# Fitting a minibinder to an FCD domain protein

The binder covers a mostly helical surface of an FCD domain protein, where charged side chains lie beside a nonpolar patch and a short loop.

Target sequence: MIELSAHPKPNPDIAKPMVREDLEVATAIMTYAIRKNLAGFHFSGIRIPAIIQAWVPGNDLPDVESFATEVAIFQEHLHERIVALAHNQRMVREIWSLNAKTRRFRECELRKPEAARDVLDKMAALVNALFNRNEELCSTILFQCTERHFGLLVEIASAETPTKGPRTRSHVVPRHGAHIKRR

Starting 67-residue minibinder: MLEELRKELGGDPKKVKRALEEFKEEFSFFLKDYGFESIEDIDEEELAEIALMSSLGREILEEYKKE

Co-folded model of the target and the binder:
Amino acid sequence: MIELSAHPKPNPDIAKPMVREDLEVATAIMTYAIRKNLAGFHFSGIRIPAIIQAWVPGNDLPDVESFATEVAIFQEHLHERIVALAHNQRMVREIWSLNAKTRRFRECELRKPEAARDVLDKMAALVNALFNRNEELCSTILFQCTERHFGLLVEIASAETPTKGPRTRSHVVPRHGAHIKRR
Amino acid sequence: MLEELRKELGGDPKKVKRALEEFKEEFSFFLKDYGFESIEDIDEEELAEIALMSSLGREILEEYKKE
């Protein structure tokens, strides 16, 4: 799960209330999927970044540009494969949308060294909990990540003039569905 | 979505075809995990949508954008 440093420069997309809601929904869906079928989880087809595989709390943090995008992409793969445990196409489609909506936020977080360290700690712990089929620990890690996000998002929103929430641009073109004619 | 995919790949119909063929192969390994019944039930428009939305699809499309 993603955590945002208390010191990142505000970005209007990052401070929007929709990002908070998106992260909360993603956590709820993943937690449900883990409760339903954690035993079926497997890493086949997921490339675990070398920095995650080798990460131990307290390690020196390399240049954030060397891993930030790779880890953000890995988060999305992991989210998708966790949600796949539910065997529910509608939940999978929702996590795809949430991954896209939160990508910029998660990349920004990973480019802040203090936040990146915490993200790596949590990602390594989550990967290990998934390997060990430790359902309660998986859920705890996911919740801790989300709770810290909400605290940081509130902090950022309080420091800025409110922006319009995350939106497709001005006149909305529907993003999805069987065909694009939705609001 | 097929039109959106075409735009992302520079309007090149051969890239679109190759990218979708590669994605279809990779996605088929995860089909039932994702809650789909059969790859044959997914038409080209829906396949393009899934390729644009999924992590697997985006990764493949990025490789084709580099060409």

All structures and binding effects here are predicted by computation, not measured in a lab. Each variant is compared with the parent sequence, the best design so far. Mutations are always in the binder.

## Helix 2 and the nonpolar patch

Problem: What does Y34→A do in helix 2?

Solution: Predicted binding is greatly reduced. Y34 lies against the target's E80, A84, V92 and W96 and hydrogen-bonds to E80. With alanine, the model cannot place the binder reliably, suggesting that the ring anchors it.

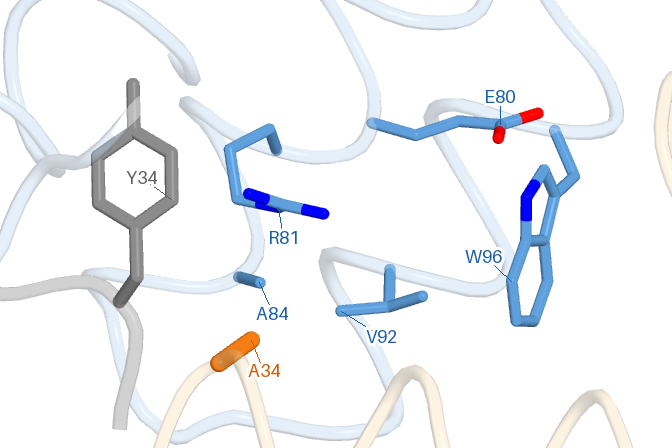
Y34→A near target E80, A84, V92 and W96, with the old side chain gray, the new one orange and target residues blue. The close-ups each come from a single predicted structure, whose polar contacts are dashed; the text counts only contacts that most of the models share.

Problem: How does Y34→F compare?

Solution: Computed binding goes up, and this becomes the parent sequence. Phenylalanine touches the same target residues without the hydrogen bond to E80. The pose shifts, and binder K32 loses its backbone hydrogen bond to target H87. Burying tyrosine's hydroxyl may cost more than its bond repays.

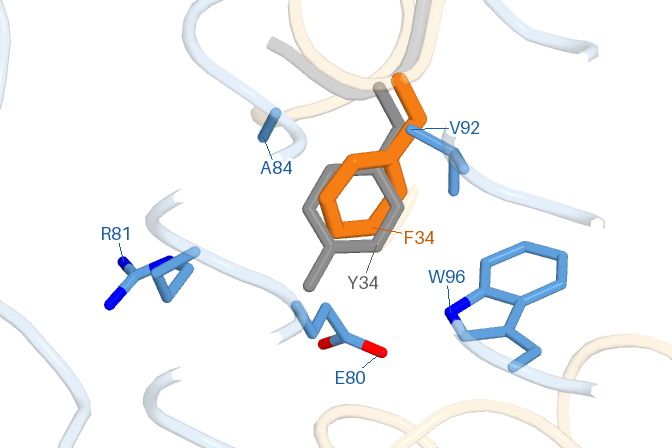
Y34→F beside target E80, A84, V92 and W96.

## Helix 3 and the loop before it

Problem: What follows from I50→V in helix 3?

Solution: The variant is predicted to bind worse. Isoleucine rests on target W96, which the shorter valine only grazes. Binder E49 settles against target R93 and W96 as the pose moves, but binder S55 loses its hydrogen bond to target E76's backbone. The extra carbon probably helps cover W96.

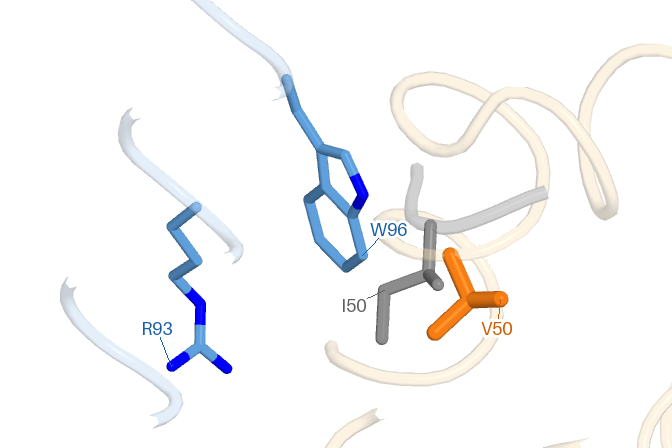
I50→V with target R93 and W96.

Problem: And E46→W/I50→V, both in helix 3?

Solution: Predicted binding is reduced. W46 trades a salt bridge to target R93 for packing on Q89, R93 and W96, and V50 now reaches W96. The shifted binder gains contacts elsewhere, but its F34 leaves target E80 and W96, and its F36 leaves Q89. Tryptophan does not rescue the valine, perhaps because it displaces these rings.

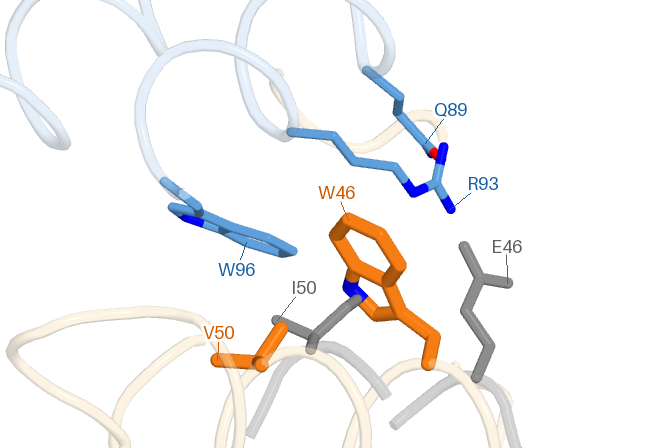
E46→W/I50→V near target Q89, R93 and W96, with the old binder laid onto the new pose.

Problem: What about F36→L, in the loop after helix 2?

Solution: Computed binding falls sharply. F36 touches target Q89 and W96, whereas leucine keeps only Q89. Binder F34 also loses target A84, though binder D33 gains a hydrogen bond to target H42. Reaching W96 seems to take the larger ring.

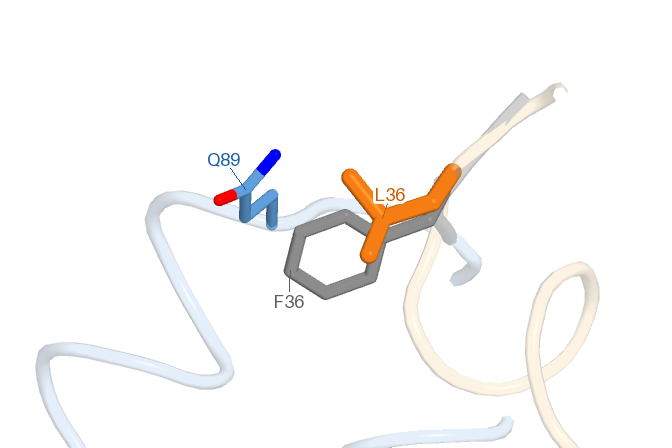
F36→L beside target Q89, with the old binder laid onto the new pose.

## Around the central patch

Problem: How does E59→W fare in helix 4?

Solution: By the model, it is far less likely to bind. Both side chains lie on target H77, and tryptophan also reaches I180. The pose shifts, adding backbone hydrogen bonds to target H87 and Q89. These gains leave the result unexplained, though glutamate may better suit the target's basic tail nearby.

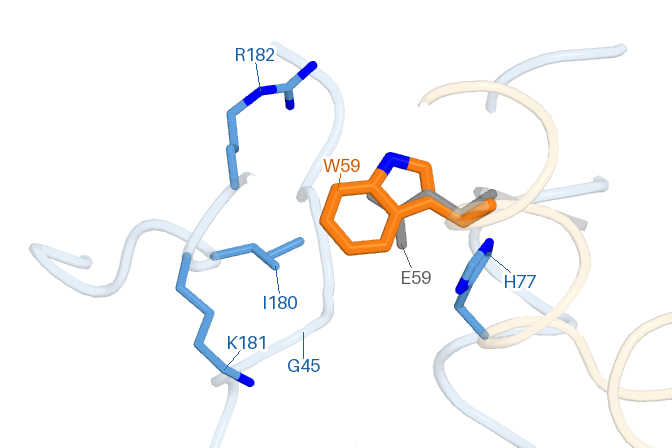
E59→W near target H77, I180, K181 and R182.

Problem: What happens with F34→H/S54→E, in helix 2 and the loop before helix 4?

Solution: Predicted binding drops steeply. F34 and S54 both touch target W96 in the parent sequence, and the variant has no dependable pose. A polar ring or a new charge could each disturb this patch, but their effects cannot be separated.

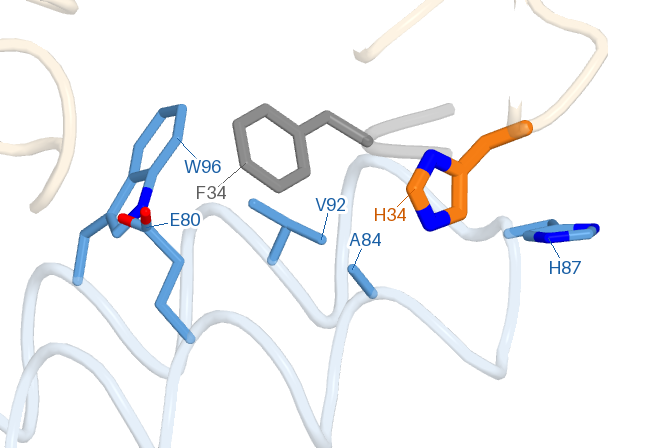
F34→H near target E80, A84, H87, V92 and W96, with the variant laid onto the earlier design's pose.

Problem: What comes of G35→Y/L47→W, in a loop and helix 3?

Solution: This pair is predicted to bind much worse. G35 only skims target H87, N88 and Q89. Tyrosine packs on and hydrogen-bonds to H87, and its backbone bonds to Q89 in a shifted pose. Position 47 has no lasting target contact either way. The contacts don't explain the loss, and either mutation might strain the binder's fold.

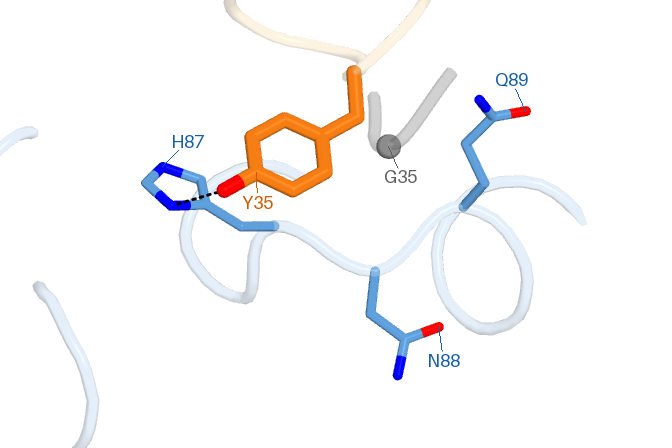
G35→Y beside target H87, N88 and Q89.

## The binder's outer surface

Problem: What is the effect of E8→L/K32→E, in helices 1 and 2?

Solution: Predicted binding is improved, and both mutations join the parent sequence. Position 8 stays off the target, while position 32 only brushes target H87 before and after. Contacts offer no explanation. Charge balance or helix stability may contribute, but neither mutation can be credited alone.

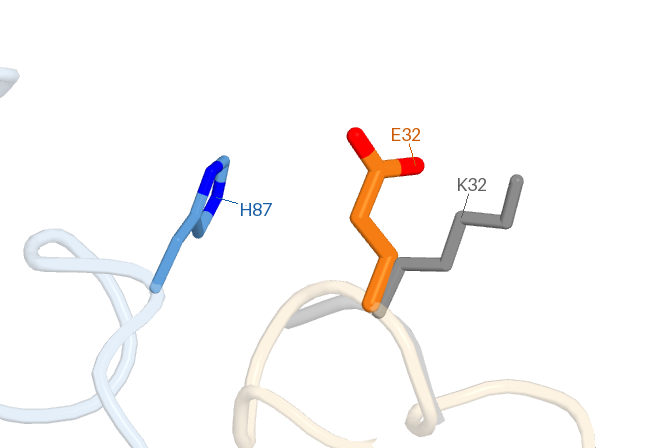
K32→E near target H87, with the old binder laid onto the new pose.

Problem: Does K14→E in helix 2 make a difference?

Solution: Predicted binding is essentially unchanged, so K14 stays. Neither residue holds a target contact, which probably explains the tolerance. The pose does move, and binder S55 loses a hydrogen bond to target H77's backbone.

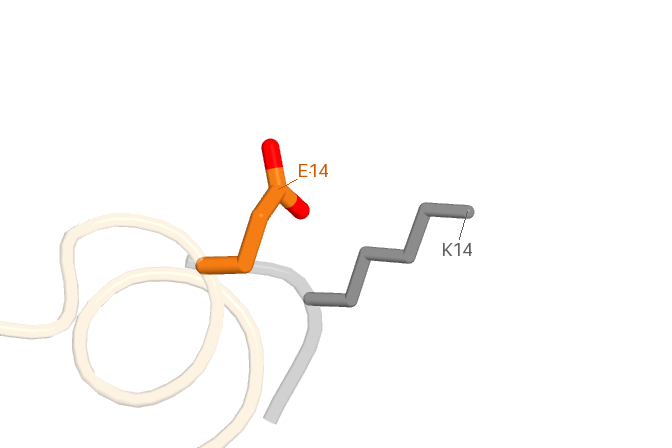
K14→E, with no target residue close enough to draw.

## The E80 region and helix 4

Problem: What does F34→Y do in the current parent sequence?

Solution: Computed binding goes down sharply. Tyrosine keeps the ring's packing and restores the hydrogen bond to target E80. However, the pose shifts, breaking the bonds from binder S55 to target H77's backbone and from binder L56's backbone to E80. The hydroxyl may compete with helix 4 for E80.

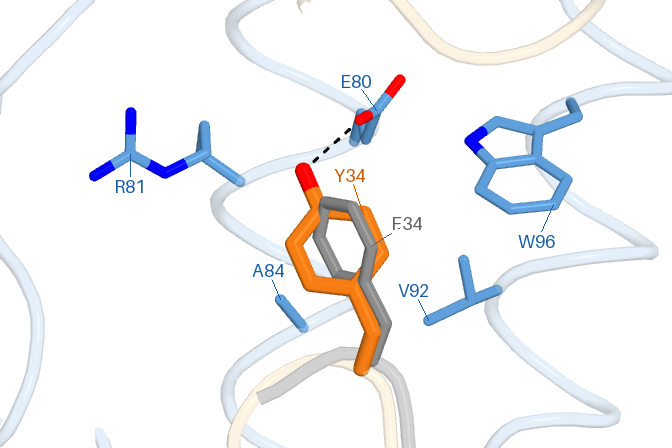
F34→Y beside target E80, A84, V92 and W96.

Problem: How about S55→A, at the start of helix 4?

Solution: The model rates this variant more likely to bind, and it becomes the parent sequence. Serine hydrogen-bonds to the backbones of target E76 and H77. Alanine instead nestles against both in an adjusted pose, keeping its own backbone bond to target E80. A methyl group plausibly fits here without the cost of stripping water from a hydroxyl.

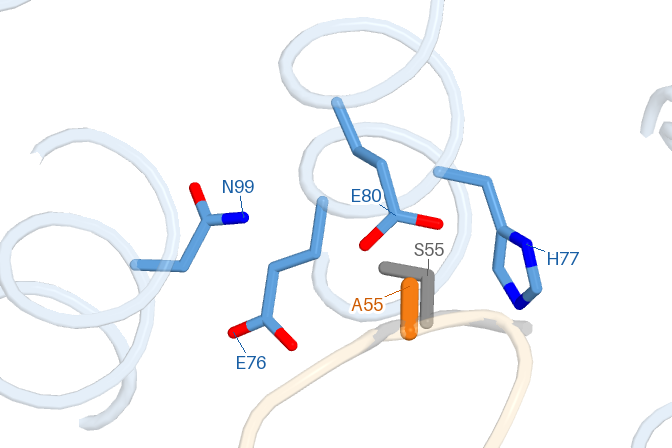
S55→A with target E76, H77 and E80.

Problem: Next door, what does L56→W do?

Solution: Predicted binding is greatly reduced. Both residues hydrogen-bond to target E80 through their backbone, so the contacts don't reveal why. Tryptophan may be too bulky for this end of the helix.

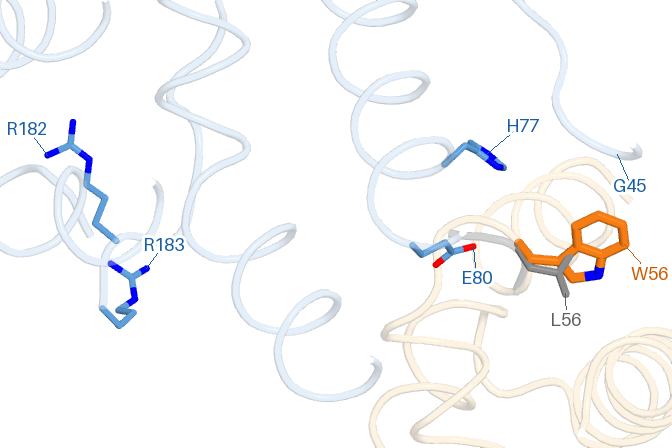
L56→W near target H77, E80, R182 and R183.

Problem: And E63→Q, farther along helix 4?

Solution: Computed binding stays about level, and E63 is kept. Neither side chain engages the target consistently, so this charge appears to matter little.

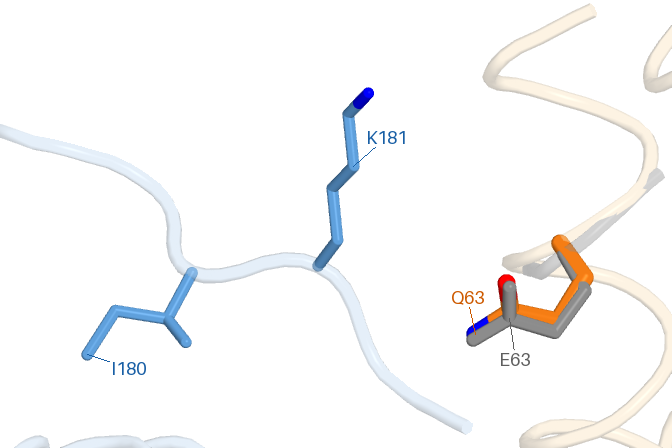
E63→Q near target I180 and K181.

## The loop facing H87

Problem: What results from G35→Q/K65→Q, in the loop and helix 4?

Solution: The variant is predicted to bind worse. Q35 keeps glycine's backbone hydrogen bond to target Q89 and adds packing on H87, while position 65 stays off the target. Binder D33 gains a salt bridge to target R81, and binder F34 gains contacts with R81 and Q89, but binder L56 loses its backbone bond to target E80. That loss may outweigh the gains, though neither mutation is tested alone.

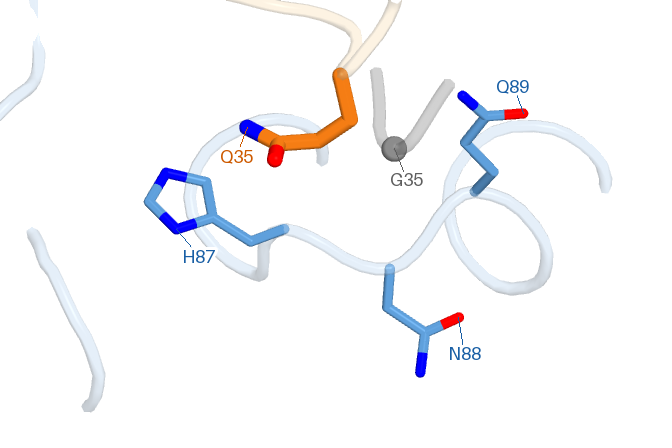
G35→Q beside target H87, N88 and Q89.

## What this surface asks of a binder

The best design carries E8→L/K32→E/Y34→F/S55→A. It has a confidently modelled interface and is predicted to bind far better than the start.

Final sequence: MLEELRKLLGGDPKKVKRALEEFKEEFSFFLEDFGFESIEDIDEEELAEIALMSALGREILEEYKKE

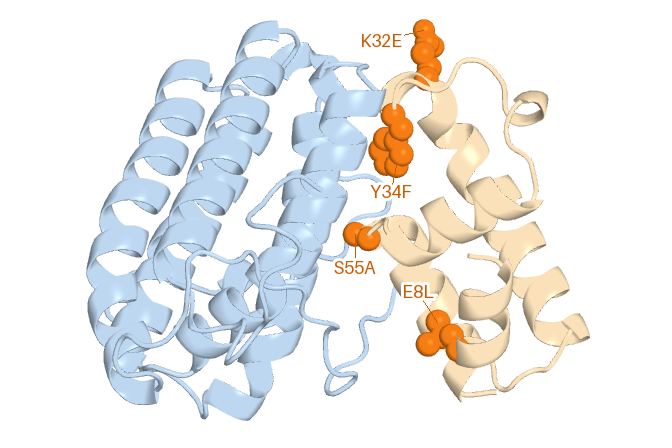
The final complex, with the target pale blue, the binder pale orange and side chains that differ from the start as orange spheres.

The predictions favor a nonpolar core around target W96. Binder position 34 does best with phenylalanine, which also covers target E80, A84 and V92. Binder F36 and I50 fare better than smaller replacements, and M53 and S54 complete the cover over W96.

At helix 4, the predictions favor alanine at position 55, against target E76 and H77, with the backbone of binder residues 55 and 56 bonded to target E80. Around the edge, binder E46 and E49 form salt bridges with target R93, binder F30 rests on target R81, and binder G35's backbone bonds to target Q89. Binder R58 sits near the like-charged target R103, a possible repulsion that remains untested.

The predictions argue against tyrosine or alanine at binder position 34, smaller side chains at 36 or 50, and tryptophan at 56 or 59. Both variants replacing G35 also lose predicted binding, although each carries another mutation. On this surface, added contacts alone do not make a better design.